Side chains at the interface of a minibinder and a DUF721 domain-containing protein

The target, a DUF721 domain-containing protein: MQGMRDLLKKELGRSLQGLSELDRLQAAWPVACGRQLAERARITAFESGTVQIEAEDNVWLAQLLSMRAMLEVELAKIAAVKLSGIHFYLKSFRGDR

The starting binder, 81 residues long: SEKEEKKELAEVVEIADFFLERNKKLLEKVAKLSPEFKKLLKKAKKAVAKARKEKEIPILQEAIKIFYETLKFMNKVVKAN

This is the structural model for those sequences.
């Protein structure tokens, strides 16, 4: 039996057709990674097939890195966008310089 | 079972709520293009909020139905523009 979550993800992907690839990825991101991660990381760009994702701090960056393969598959599936990879980076750290 | 169905419906409603919350900019942009979409979006937000509060199967099903209608209409508006 196909879960209702899978049906939602398919319908969501279908509904995003017609938007730019970046818009589709950004709209899909909360569904792909869940509430906790979506509050702490955001898609900032899509460049040469690579999704750029800014993590709030080192704790969340580490968690994102541990989940990279799963997130790449899930994000590509929901957004219906072919990915070459994901690049995670830190939001500017405190230091002003 | 009825317990399992309610749980699955509630999970879908939570995802819908989170999508609506996190995609405000996109949804507002589309709403500016279509007053009909703006009305449907408002209806979807209200239905999802009610379903999260009451969590009865008919209410959950109605919220999901309206949410899917909203997504389909959004796609129509985006493709027309």
């Amino acid at each position: 039996m196909q879960g209702m979550r899978d049906l939602l993800k398919k319908e969501l992907g279908r509904s995003l057709q017609g938007l730019s690839e970046l818009d589709r990825l950004q709209a899909a991101w909360p569904v792909a990674c869940g509430r906790q991660l979506a509050e702490r990381a955001r898609i900032t760009a899509f460049e040469s097939g690579t999704v750029q994702i800014e993590a709030e701090d080192n704790v969340w960056l580490a968690q994102l890195l541990s989940m990279r393969a799963m997130l790449e598959v899930e994000l590509a599936k929901i957004a219906a966008v072919k990915l070459s990879g994901i690049h995670f980076y830190l939001k500017s750290f405190r230091g002003d310089r | 079972s009825e317990k399992e169905e309610k749980k699955e419906l509630a999970e879908v409603v939570e995802i819908a709520d989170f999508f609506l919350e996190r995609n405000k900019k996109l949804l507002e942009k589309v709403a500016k293009l279509s007053p009909e979409f703006k009305k449907l979006l408002k209806k979807a937000k209200k239905a999802v909020a009610k379903a999260r509060k009451e969590k009865e199967i008919p209410i959950l099903q109605e919220a999901i139905k309206i949410f899917y209608e909203t997504l389909k209409f959004m796609n129509k508006v985006v493709k027309a523009n």

The site was largely helical. Binder helices 1 and 3 covered a nonpolar surface that included target Met4, Leu8, Leu12, Leu19, Ala27, Pro30 and Val31, while binder Glu14, Asp17 and Glu21 formed salt bridges with target Arg35. All structures and binding changes here were predicted by computation, not observed. Each candidate was made from the best design so far, called the parent.

The first candidate, R22I, replaced an arginine that lay against target Pro30 and Ala38 and hydrogen-bonded to the Ala38 backbone. With R22I in place, the target was predicted to be engaged far worse than by the parent. No reliable complex emerged, so the cause was uncertain, but a rigid, branched side chain may have fitted poorly here.

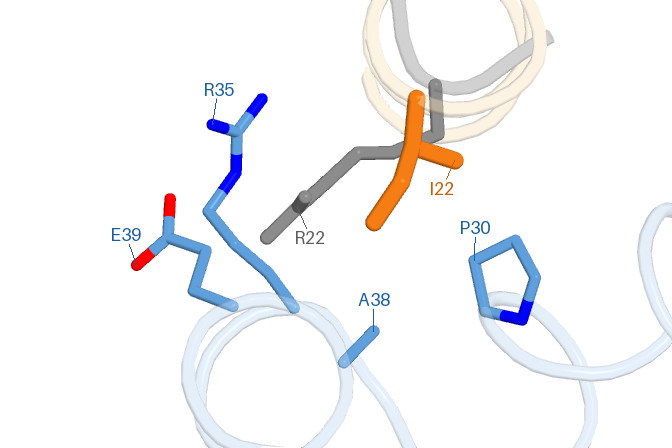
R22I near target Pro30 and Ala38, with the old side chain gray, the new one orange and target residues blue. Dashes in these pictures mark polar contacts in a single prediction; the discussion ignores those that don't recur across predictions.

N23F changed an asparagine that touched target Ala27 and hydrogen-bonded to its backbone. This sequence was computed to bind much more loosely and could not be placed with confidence. A phenyl ring cannot make that bond and was probably too bulky as well.

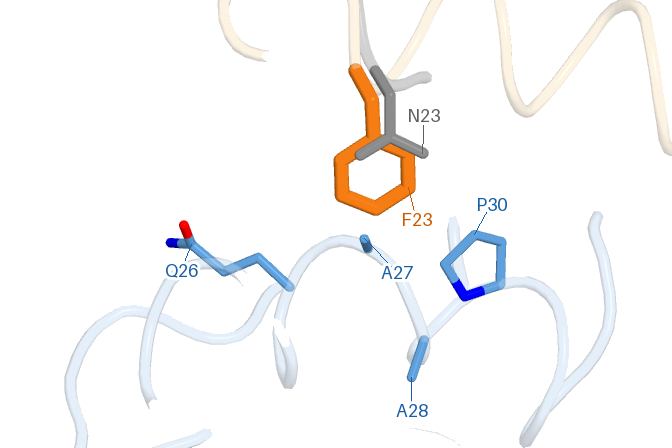
N23F beside target Gln26, Ala27 and Pro30.

E8M replaced a glutamate that only grazed target Met1 and Met4. The prediction read as a loss for binding. The methionine merely brushed target Met1, and binder Ile64 gained contact with target Met4, neither of which explained the decline.

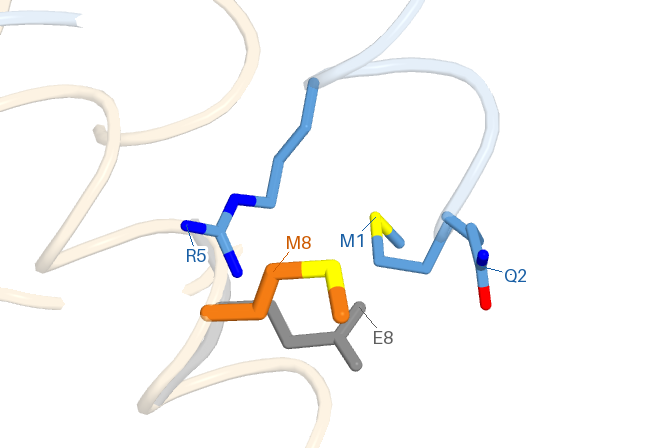
E8M near target Met1, Gln2 and Arg5, with the old binder laid onto the new pose.

Binder Val12 rested on target Met4 and Leu8. V12W made what was likely a far poorer binder than the parent. No dependable arrangement was found, suggesting that the indole needed more room than the facing helices allowed.

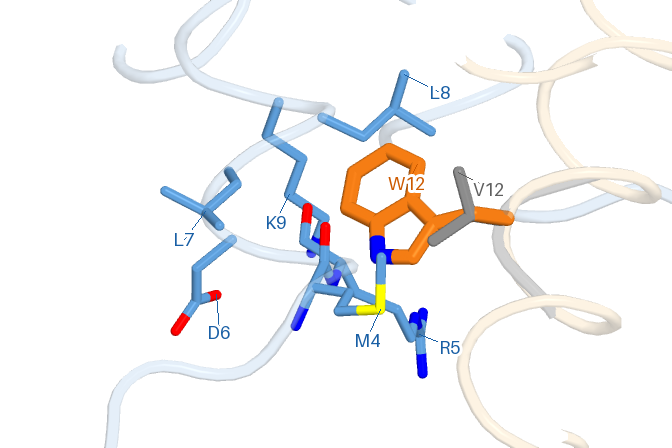
V12W among target Met4, Arg5 and Leu8, with the variant laid onto the earlier design's pose.

Next came M74F, at a helix 3 methionine that contacted target Ser15. The result was a far tighter predicted binder, which became the parent. Phe74 lay against target Leu19, and a leucine plausibly offered a better nonpolar partner than a serine. The gain came even though binder Glu14 lost its salt bridge to target Arg35.

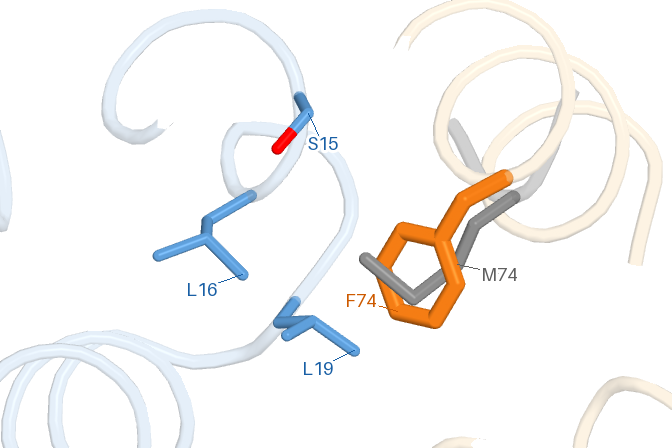
M74F beside target Ser15, Leu16 and Leu19.

R22G+Y68L removed the arginine at target Pro30 and Ala38, along with a tyrosine that touched target Leu8 and Glu11 and hydrogen-bonded to the Leu8 backbone. With both mutations in place, modelled engagement improved, and both were carried forward. Gly22 scarcely reached Pro30, while Leu68 kept the tyrosine's packing without its hydrogen bond. Binder Phe19 gained target Leu16, but binder Leu9 lost target Met4 and binder Phe18 lost Pro30 and Ala38. This candidate alone could not show which mutation helped.

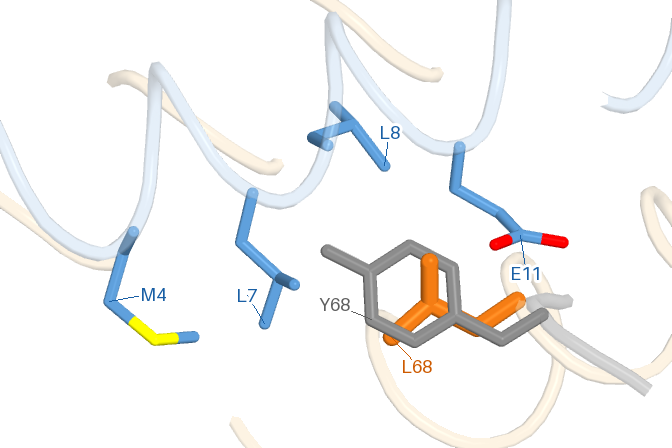
Y68L beside target Leu8 and Glu11.

L68Y returned tyrosine to the leucine's place against target Leu8 and Glu11. Predicted tightness was about unchanged, so the parent kept Leu68. The hydrogen bond to the Leu8 backbone came back, as did the contact of binder Leu9 with target Met4. Since either residue served, R22G probably accounted for the preceding gain, perhaps by relieving crowding that isoleucine had not. The arginine's contacts were evidently dispensable.

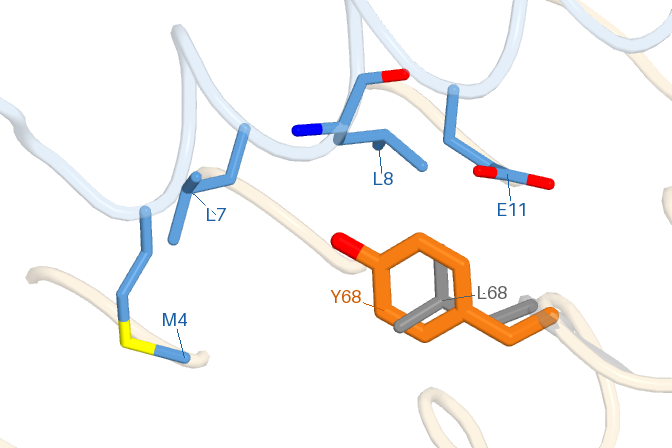
L68Y near target Met4, Leu8 and Glu11.

R52T removed a helix 2 arginine whose positive charge sat close to target Arg35. In the prediction this was a non-event for binding, and it was not kept. Thr52 made no lasting contact with the target. Any repulsion had presumably been weak, as it often is between flexible charges in water.

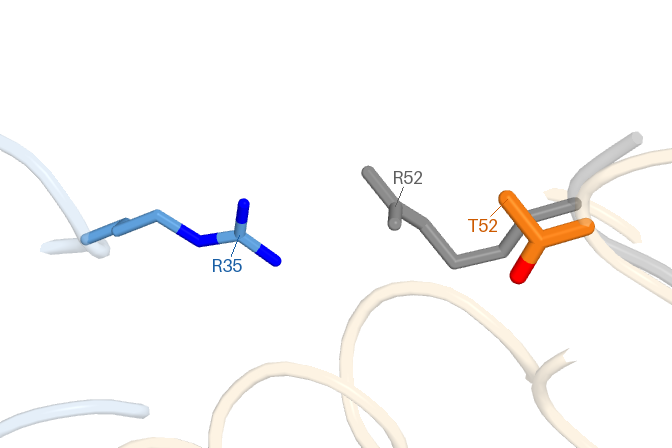
R52T near target Arg35.

Binder Phe19 nestled among target Leu12, Leu16 and Val31. F19L gave what was expected to be a much poorer binder, with no trustworthy bound structure. Leucine is also hydrophobic, so the ring's size and shape probably mattered for filling this patch.

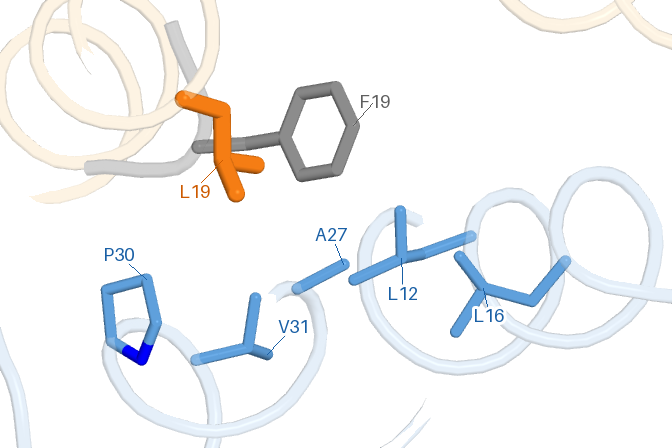
F19L among target Leu12, Leu16 and Val31.

Under evaluation next was K79R, at a lysine lying along target Gln17 and Gly18. The candidate was computed to be about as tight a binder as the parent, which stayed. Arg79 found no steady partner, suggesting that the lysine's contacts had contributed little.

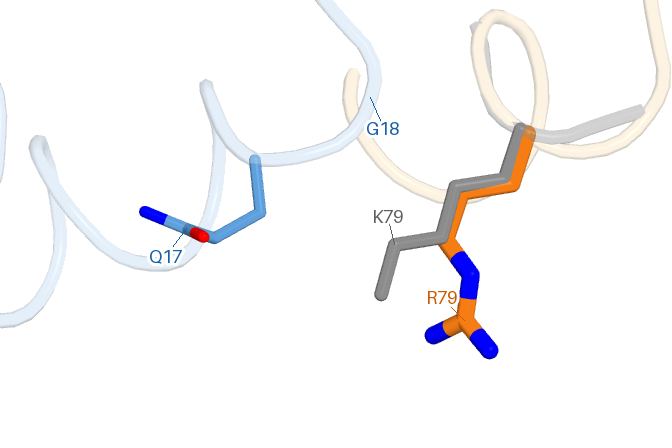
K79R beside target Gln17 and Gly18.

I15M+L71H changed an isoleucine touching target Arg5, Leu8 and Val31, and a leucine touching target Leu12 and Ser15 whose backbone hydrogen-bonded to that serine. With the pair in place, predicted engagement was worse. Met15 kept those neighbors and added target Lys9, His71 still touched Leu12 and hydrogen-bonded to Ser15, and binder Phe19 gained target Ala27. Methionine's flexibility or the burial of a polar histidine may have been costly, but the two effects could not be separated.

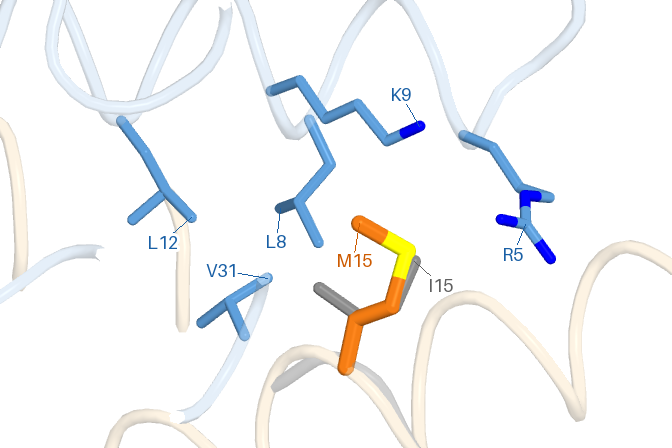
I15M among target Arg5, Leu8, Lys9 and Val31.

F18Y added a hydroxyl to a ring that leaned on target Gly34 and Arg35. The sequence bound with essentially unchanged tightness in the model and was set aside. Tyr18 reached target Val31 as well, apparently to little benefit.

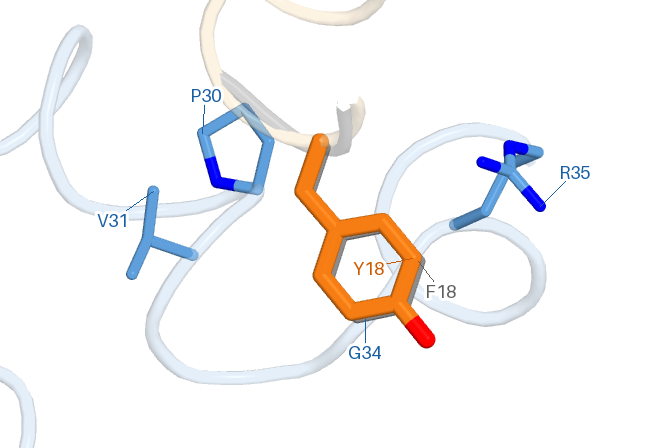
F18Y near target Val31, Gly34 and Arg35.

F18I exchanged the same ring, against target Gly34 and Arg35, for a branched aliphatic side chain. This was a predicted gain for binding, and the candidate became the parent. Ile18 contacted target Pro30, Val31 and Arg35, binder Leu9 regained target Met4, and binder Glu14 again paired with Arg35. The compact side chain likely fitted the proline and valine better than either aromatic ring had.

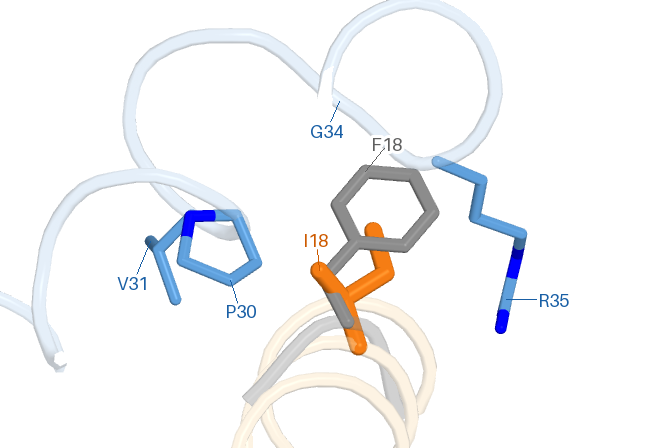
F18I near target Pro30, Val31 and Arg35.

V12N+I18K put polar residues where valine had met target Met4, Arg5 and Leu8, and isoleucine had met target Pro30, Val31 and Arg35. It was likely a poorer binder than the parent. Asn12 kept the valine's neighbors, while Lys18 touched only target Val31 and Gly34. Among other shifts, binder Glu14 lost its salt bridge to Arg35. Burying an amide or bringing a positive charge near Arg35 could have hurt, though neither was tested alone.

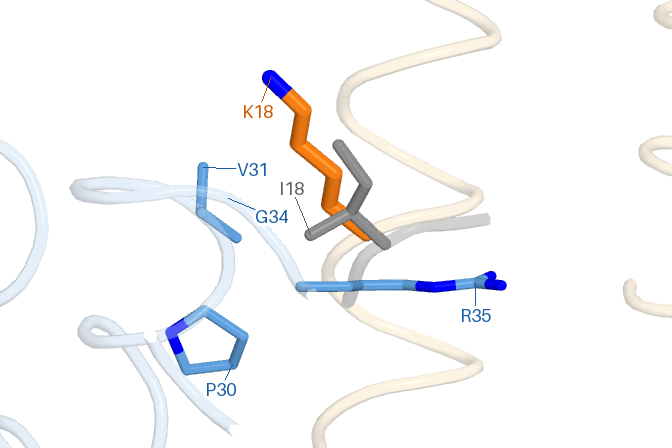
I18K near target Val31, Gly34 and Arg35.

The mutation N23V replaced the asparagine that hydrogen-bonded to the backbone of target Ala27. The result was a looser predicted binder. Val23 still touched Ala27 but could not make the bond. Contacts also shifted elsewhere, with binder Leu26 leaving target Leu19 and binder Leu68 leaving target Leu8. Together with N23F, this suggested that the position needed its hydrogen bond as well as a modest size.

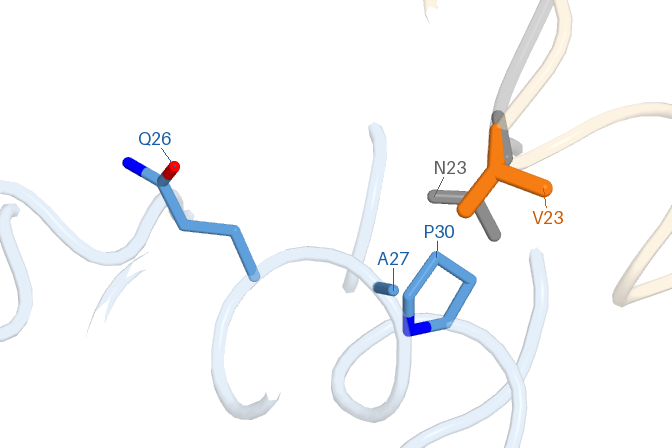
N23V beside target Gln26, Ala27 and Pro30.

L68Y was tried again, now in the Ile18 parent, where the leucine still lay against target Leu8 and Glu11. With tyrosine in place, the target was predicted to be engaged about as well as before, and leucine stayed. The hydrogen bond to the Leu8 backbone reappeared, perhaps only repaying the cost of taking the hydroxyl out of water.

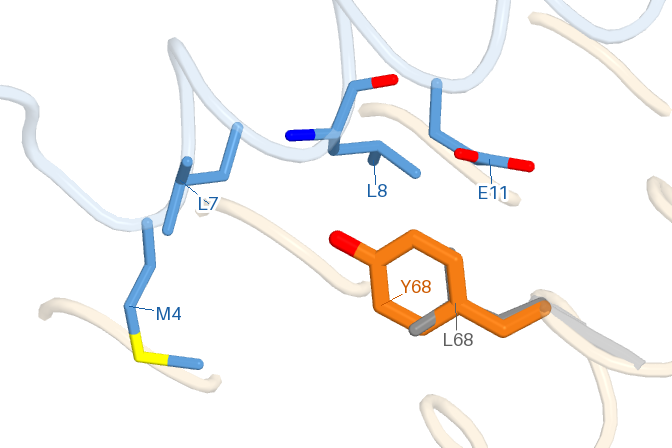
L68Y beside target Leu7, Leu8 and Glu11.

The best design overall carried F18I+R22G+Y68L+M74F. It was predicted to bind far better than the start, with a confidently modelled interface.

Its sequence: SEKEEKKELAEVVEIADIFLEGNKKLLEKVAKLSPEFKKLLKKAKKAVAKARKEKEIPILQEAIKIFLETLKFFNKVVKAN

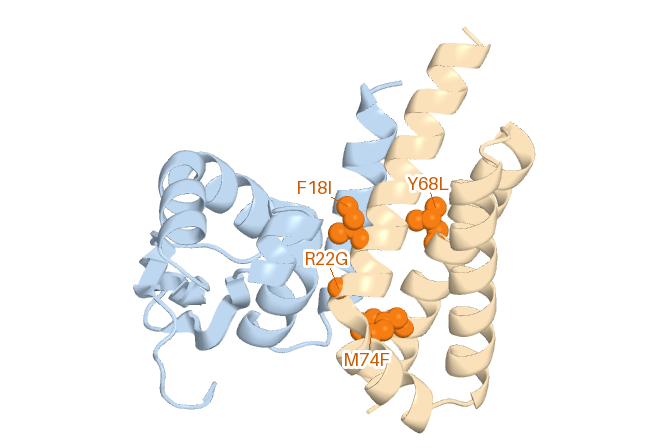
The whole final complex, with the target pale blue, the binder pale orange and side chains that differ from the start as orange spheres.

For this target, the predictions favored a closely fitted hydrophobic face. On the binder, that meant phenylalanine at 19 against target Leu12, Leu16 and Val31, phenylalanine at 74 against target Leu16 and Leu19, a small valine at 12, and isoleucine at 18 against target Pro30 and Val31. Binder Ile15 and Leu71 were better kept than replaced together. Among polar contacts, the predictions favored binder Asn23 bonded to the backbone of target Ala27, and the best design retained acidic partners for target Arg5 and Arg35. Glycine appeared to suit binder position 22, position 68 accepted leucine or tyrosine, and the mutations at 52 and 79 mattered little. The predictions argued against tryptophan at 12, leucine at 19, isoleucine at 22, nonpolar residues at 23, methionine at 8, and making 12 and 18 polar together.